# Mutating a minibinder against a universal stress protein from Halobacteria

The target was a universal stress protein from Halobacteria: MSILAAVDDPENTDVVQRGYELAQAFGEELVVLHVLPETETREEAEEVANNAIRLALDDPENVSVAGALGDPAPRILSEADRRDASYIVLGPHKQTPIGKALMGSVSQLVLLNADCTVAFVAEDEE

The starting minibinder was: SNPWLALVARIIAEPYRLTFFLVDGRRVIIYYKSPEQTRRGLREAMRRLDAAGVKYRLRRRKGANQ

This is the structural model for those sequences.
Amino acid sequence: MSILAAVDDPENTDVVQRGYELAQAFGEELVVLHVLPETETREEAEEVANNAIRLALDDPENVSVAGALGDPAPRILSEADRRDASYIVLGPHKQTPIGKALMGSVSQLVLLNADCTVAFVAEDEE
Amino acid sequence: SNPWLALVARIIAEPYRLTFFLVDGRRVIIYYKSPEQTRRGLREAMRRLDAAGVKYRLRRRKGANQ
């Protein structure tokens, strides 16, 4: 089983940091996933995920990257299934699941369709 | 809207996170940056649940995620 952290902006380090904390607490692998449009390459998606790891973590253990092409929510869900993920960690958009009705469509679709715990990292208020 | 809120049965509130337990066995967690942000998130969740007539249990706990 693994913890899946789905990263949109690698500069928002909280998603990877929270994912790593969960992975360490459960003795599981952290998988960091980034999804790009079909017009890009899987290698580019993996590089974004790898950069997110570098920005968030110092000398981490048991972490791997994943890259996918397509619509983020279906790809996040399929990767979670493939990895037998116990957690999907998402965030942040300007809106949380509790916030306005227009919280990101990715977050909403993952919440409705995931078979495991979904954790969101709220955006800083300002 | 947030259709998953209609499934909420229990909330555990901690200084930096809310955990929602759904009637179908799933869990949703929200991590916050501050206790104040968490309290605002909790108030908003309770407002929406109350308005929808959803019955749920709330517990507050210390110390998690610190």

All structures here were modeled, and every verdict on binding is a prediction drawn from them, with nothing measured.

## R26M

The first variant put methionine in place of Arg26, a residue on the binder's third strand that hydrogen-bonded to the target backbone at Leu111 and Leu112. It was a far poorer predicted binder than the starting design and had no reliable placement on the target. Methionine is long and flexible like arginine, but its side chain cannot donate hydrogen bonds, which was probably the trouble.

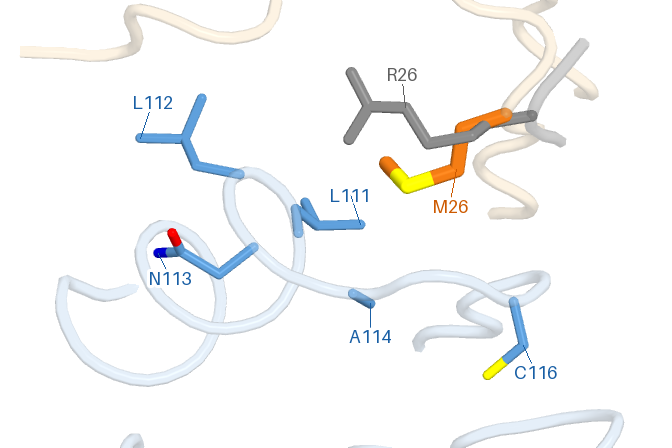
R26M near target Leu111 and Leu112, with the old side chain in gray, the new one in orange and target residues in blue. Each close-up shows one of several predicted models, with close polar atoms joined by dashes; the description keeps to bonds found in a majority of the models.

## I29F

Further along that strand, Ile29 became phenylalanine. The isoleucine had rested against target Thr117 and Ala119 while its backbone paired with Val118 and Phe120. The result was a much poorer predicted binder, with an uncertain bound position. Paired strands sit at a fixed spacing, so there may have been too little room for a large ring.

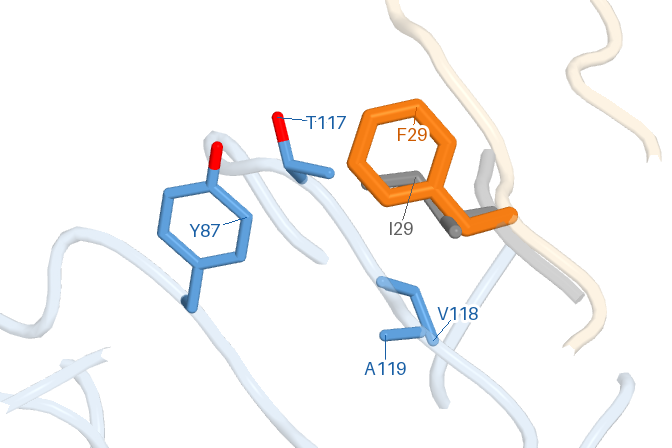
I29F beside target Tyr87, Thr117, Val118 and Ala119.

## Y31Q

Binder Tyr31, changed here to glutamine, continued the strand pairing with target Phe120 and Ala122 and lay against Arg18 and Ala119. This made a far poorer predicted binder, and no convincing complex emerged. Glutamine can form the same backbone bonds, which suggests that the broad aromatic side chain mattered.

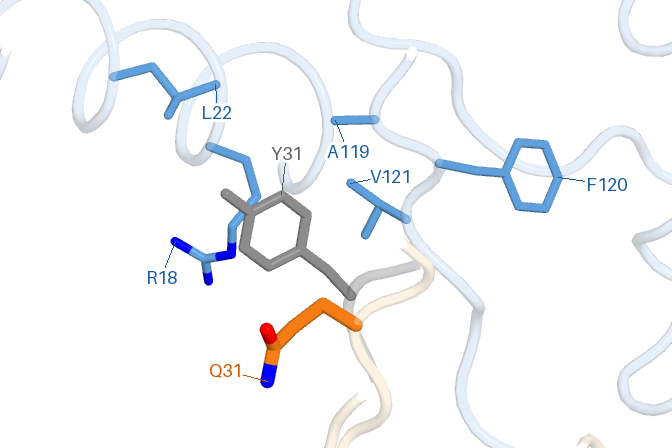
Y31Q with target Arg18, Ala119 and Phe120.

## W4E

In the binder's first helix, glutamate replaced Trp4, which had pressed against target Ile98 and Leu111. The variant was a much poorer predicted binder and could not be placed with confidence. A small charged group was likely ill suited to covering those greasy side chains.

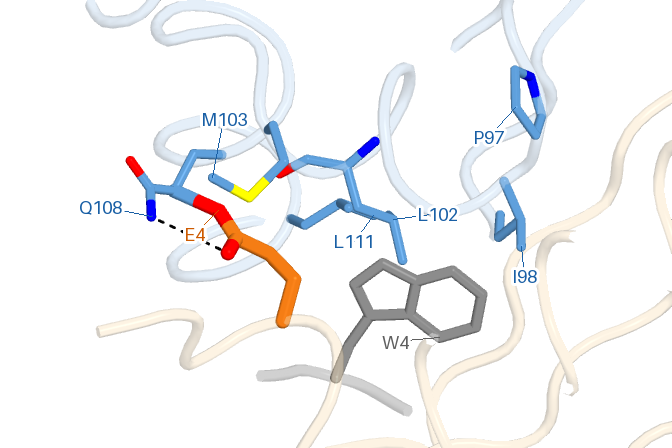
W4E among target Ile98, Met103 and Leu111.

## R40H

Arg40, on the binder's second helix, formed a salt bridge with target Glu125. Changing it to histidine gave a predicted binder about as good as the starting design, which remained the best so far. His40 made no lasting target contact, but binder Lys33 gained a salt bridge to target Asp124 and packing against Asp14. Those gains may have offset the loss.

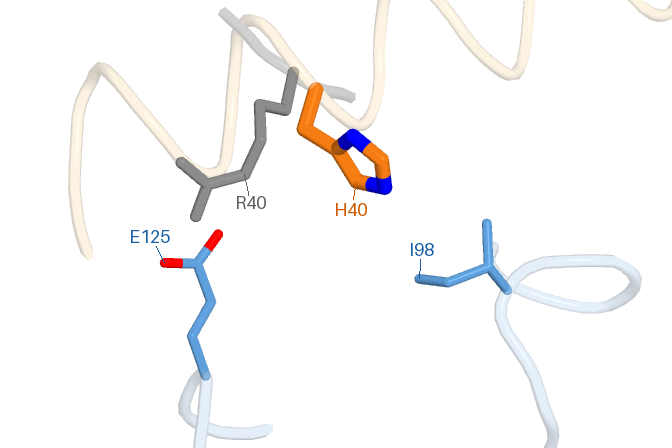
R40H with target Ile98 and Glu125.

## I30K

Lysine went in for Ile30, a third-strand binder residue nestled against target Pro97 and Ile98. A far poorer predicted binder resulted, without a dependable bound arrangement. The likely cost was burying a charge against a nonpolar stretch of target loop.

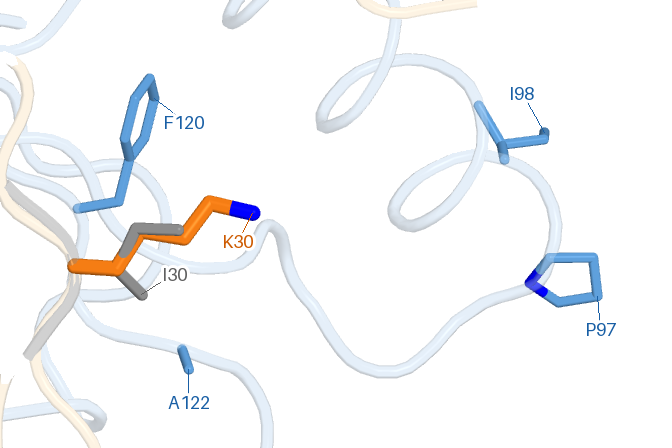
I30K near target Pro97, Ile98 and Phe120.

## G41S

Gly41, in the binder's second helix, only grazed target Ile98. With serine there, the design was a better predicted binder, and G41S was carried forward in the new best design so far. Ser41 had no consistent contact with the target, so the contacts do not explain the gain. One possibility is that replacing a flexible glycine steadied the helix.

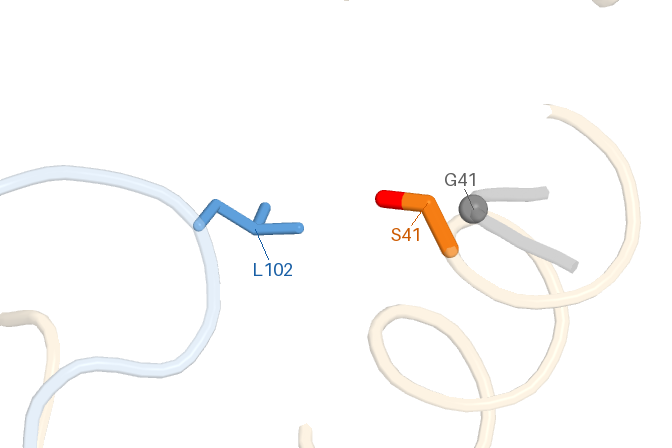
G41S with target Leu102.

## Q66H

On the G41S background, histidine replaced Gln66, the binder's C-terminal residue, which had no regular partner on the target. The variant was a comparable predicted binder and was not kept. His66 did lean on target Ala25, but a small contact from a presumably mobile tail may be worth little.

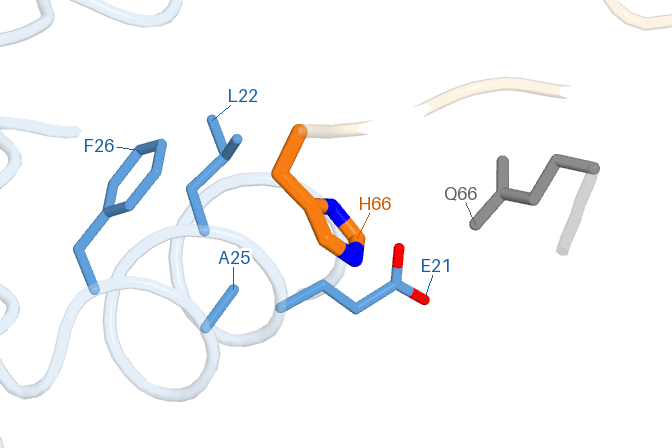
Q66H near target Ala25 and Phe26, with the old binder superimposed on the new pose.

## Y32H

Tyr32, in the loop after the binder's third strand, sat against target Ala122 and was mutated to histidine. This was a far poorer predicted binder than the best design so far. His32 only brushed target Thr96 and Ala122, and the salt bridge between binder Arg40 and target Glu125 disappeared. The smaller, more polar ring probably filled the space less well and loosened the neighboring interface.

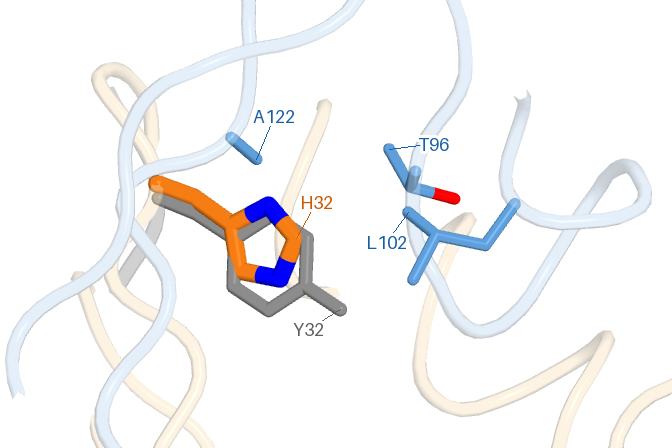
Y32H beside target Thr96, Leu102 and Ala122.

## I29T

Threonine was tried at binder Ile29, which in the G41S design touched target Tyr87, Thr117 and Ala119 and paired with the backbone of Val118 and Phe120. It made a much poorer predicted binder, with no trustworthy fit to the target. Threonine branches like isoleucine but is smaller and polar. Taken with I29F, this suggests that the site needs both the shape and the greasiness of isoleucine.

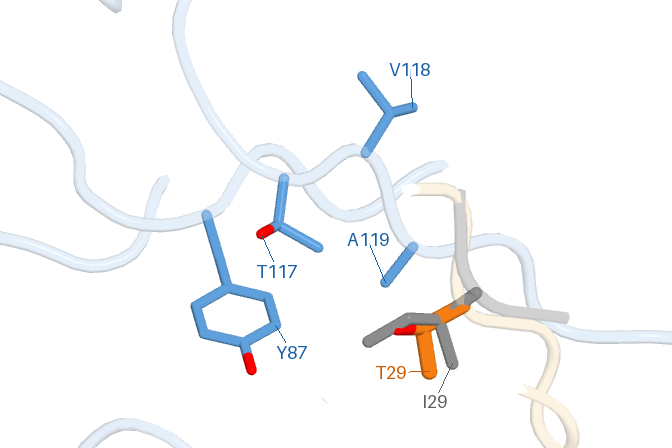
I29T with target Tyr87, Thr117 and Ala119.

## K33L

The binder's loop residue Lys33 formed a salt bridge with target Asp14 and lay alongside Asp124. Swapping it for leucine produced a poorer predicted binder. Leu33 kept the contact with Asp124 but lost the salt bridge, so a positive charge seems useful between these acidic residues.

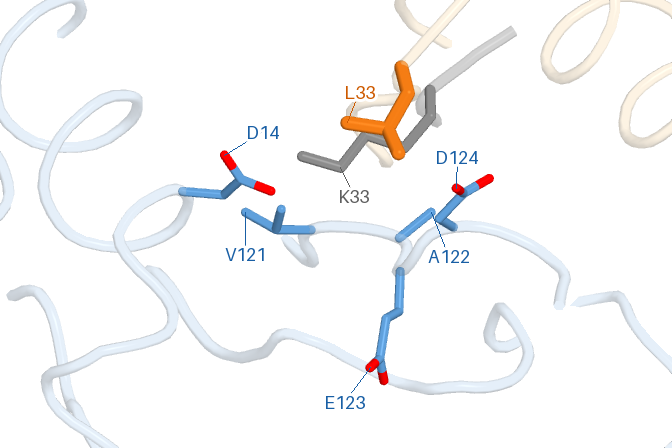
K33L near target Asp14 and Asp124.

## L22I

Leu22, on the binder's second strand, made no persistent contact with the target and was changed to its isomer, isoleucine. The variant was a far poorer predicted binder, and its position on the target was uncertain. Interface contacts offer no explanation. Moving the branch point closer to the backbone may have disturbed the binder's own packing.

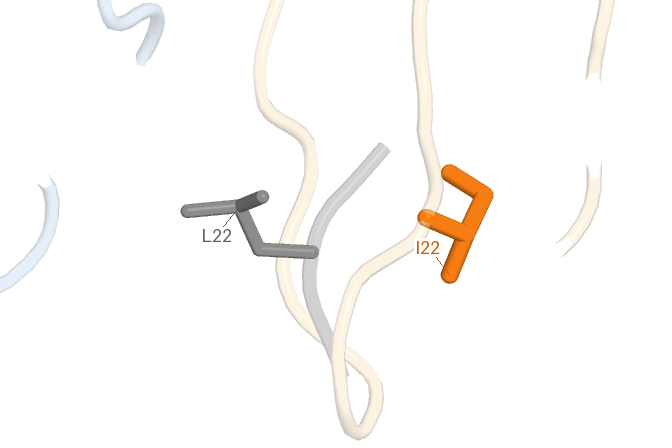
L22I with the old binder overlaid on the new pose and no target residue near enough to draw.

## R48Q

Glutamine replaced Arg48 in the binder's second helix. This arginine had hydrogen-bonded to the backbone of target Ile98 in the starting design, but held no stable contact once G41S was present. The variant was a far better predicted binder and became the best design so far, carrying both G41S and R48Q.

Gln48 only skimmed target Ile98 and Gly99, too little to account for so large a gain. Perhaps a shorter, neutral side chain was easier to accommodate beside this loop than a charged one with no target partner.

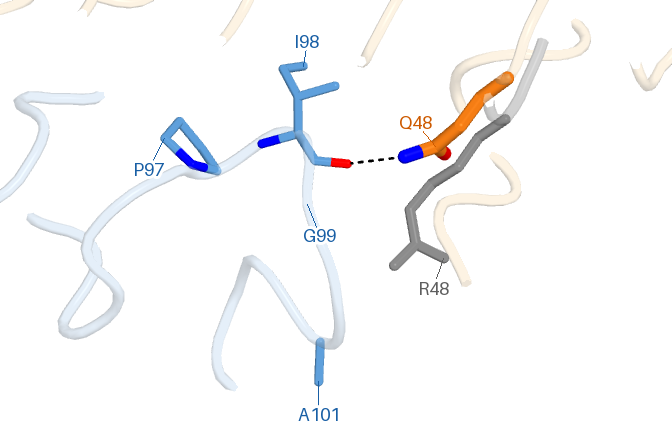
R48Q beside target Pro97, Ile98 and Gly99.

## S41N

In the double mutant, binder Ser41 lightly touched target Thr96 and Ile98. Asparagine in its place gave an about equally good predicted binder, so serine stayed. Asn41 added a hydrogen bond to target Thr96, but such a bond may only repay the cost of taking both partners away from water.

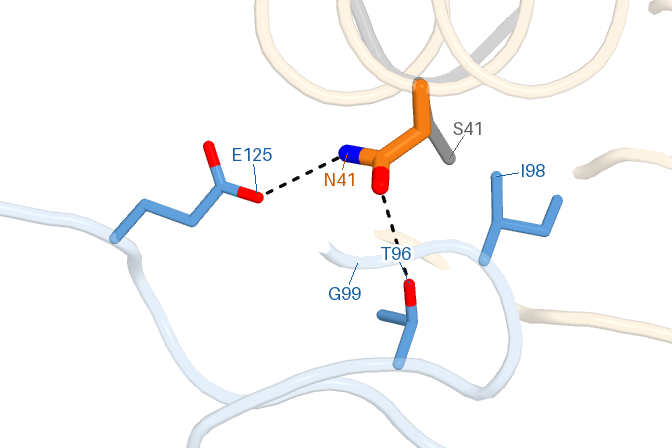
S41N with target Thr96, Ile98 and Gly99.

## W4Y

Tyrosine was substituted for binder Trp4, which by now covered target Ile98, Met103 and Leu111. The design became a poorer predicted binder. Tyr4 still reached Met103 and Leu111 but lost Ile98. As with W4E, the likely lesson is that this patch favors a large nonpolar surface, and one ring spanned less of it than two.

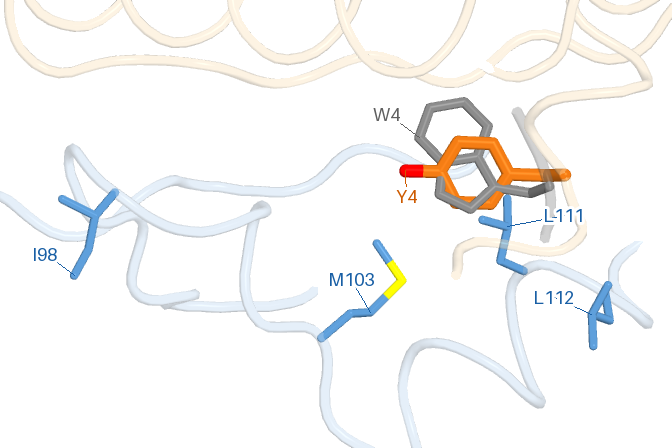
W4Y among target Ile98, Met103 and Leu111.

## R26L

In the best design so far, binder Arg26 hydrogen-bonded to the target backbone at Leu111, Leu112 and Ala114. Leucine at this position made a much poorer predicted binder, for which no credible complex was found. Those target residues lie around the end of a helix, where exposed carbonyl oxygens welcome hydrogen-bond donors. Leucine, like methionine, presumably had nothing to offer them.

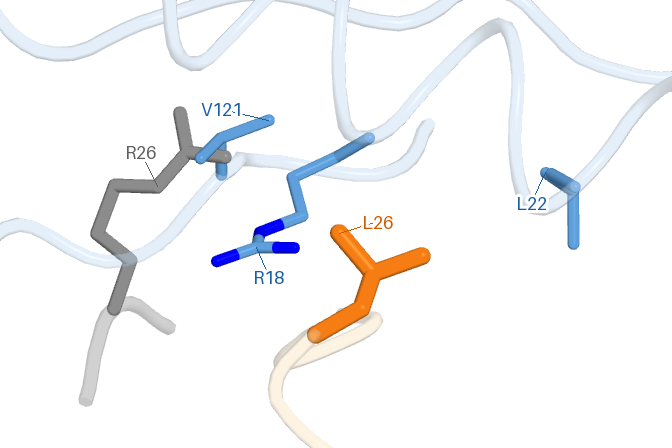
R26L with target Arg18, Leu22 and Val121, the old binder superimposed on the new pose.

## R26Y

The same arginine, with its bonds to the target's helix end, was then changed to tyrosine. This too was a far poorer predicted binder. Tyr26 settled against target Asp115 and Cys116 instead. Binder Arg27 also lost its hydrogen bond to target Thr117, and binder Gln37 its packing against target Glu125. All the substitutions at position 26 point to arginine's backbone bonds as an anchor that packing could not replace.

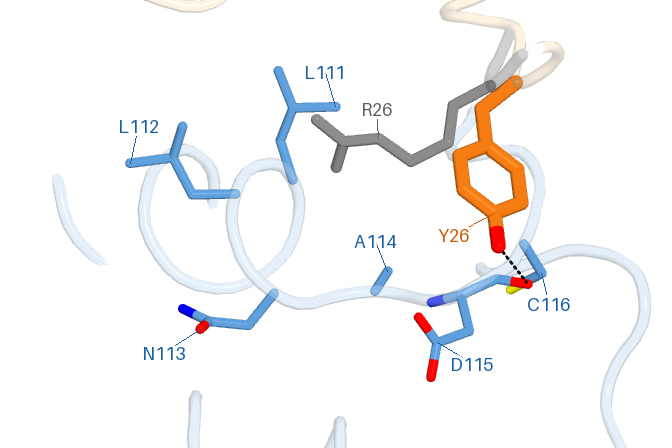
R26Y near target Leu111, Leu112, Ala114, Asp115 and Cys116.

## I30L

Binder Ile30, then in contact with target Pro97, Ile98 and Phe120, became leucine. The outcome was a poorer predicted binder. Leu30 touched the same residues, so the list of partners does not explain the drop. Leucine preserved the nonpolar character that lysine had removed, but its different branching may have fitted less snugly or suited the strand less well.

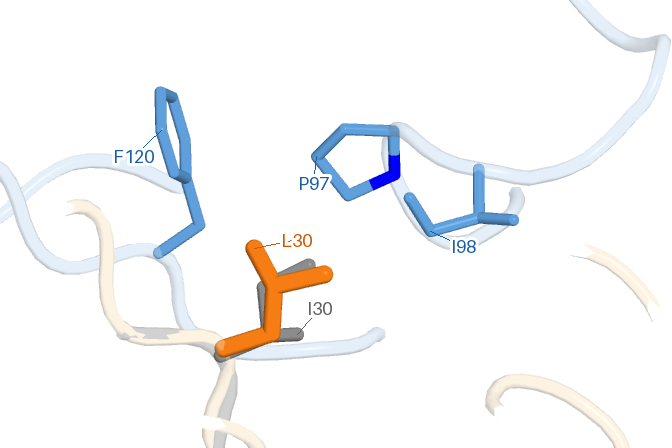
I30L with target Pro97, Ile98 and Phe120.

## Y31K

Lysine replaced binder Tyr31, which lay against target Arg18 and Ala119 and shared backbone bonds with Phe120 and Ala122. The variant was a much poorer predicted binder. Lys31 retained the backbone bonds and still touched Arg18, but it lost Ala119 and brought two positive charges together. Repulsion probably added to the cost of losing the ring, a loss shared with Y31Q.

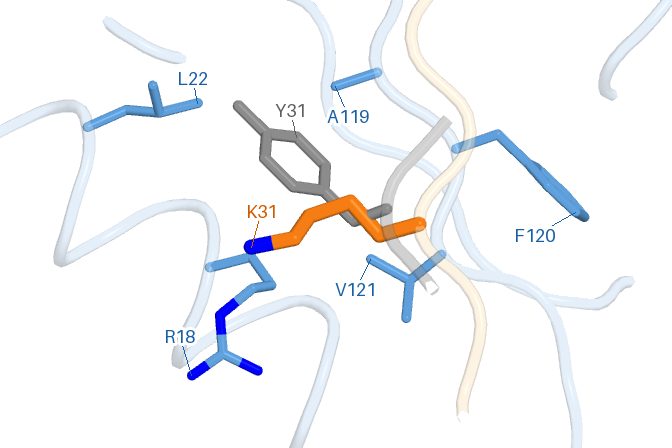
Y31K beside target Arg18, Ala119 and Phe120.

## The design with G41S and R48Q

The best design overall carried G41S and R48Q. It was a far better predicted binder than the starting design, and its interface was modeled with confidence.

Its sequence was: SNPWLALVARIIAEPYRLTFFLVDGRRVIIYYKSPEQTRRSLREAMRQLDAAGVKYRLRRRKGANQ

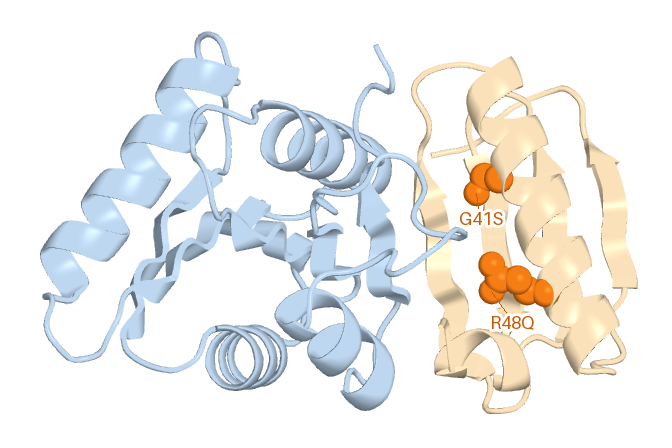
The whole final complex, with the target in pale blue, the binder in pale orange and the side chains changed by G41S and R48Q as orange spheres.

## What this target wants from a binder

The predictions favored a binder strand paired with the target backbone from Val118 to Ala122 and carrying closely fitted side chains. On the binder, that meant isoleucine at positions 29 and 30, tyrosine at 31 against target Arg18, and another tyrosine just past the strand at 32. Around this core, they favored binder Arg26 donating hydrogen bonds to the target's helix end, binder Trp4 spanning target Ile98, Met103 and Leu111, and binder Lys33 pairing with target Asp14.

The predicted gains came from the binder's second helix, near the target's Ile98 loop, where neutral polar residues did best: serine or asparagine at 41 and glutamine at 48. Binder positions 40 and 66 tolerated histidine without benefit.

The predictions argued against putting charge on the nonpolar patches, placing a positive residue beside target Arg18, shrinking the interface's aromatic side chains or removing the donors at binder position 26. Even swaps between leucine and isoleucine were disfavored, both at binder position 30 and at binder Leu22, which had no lasting contact with the target.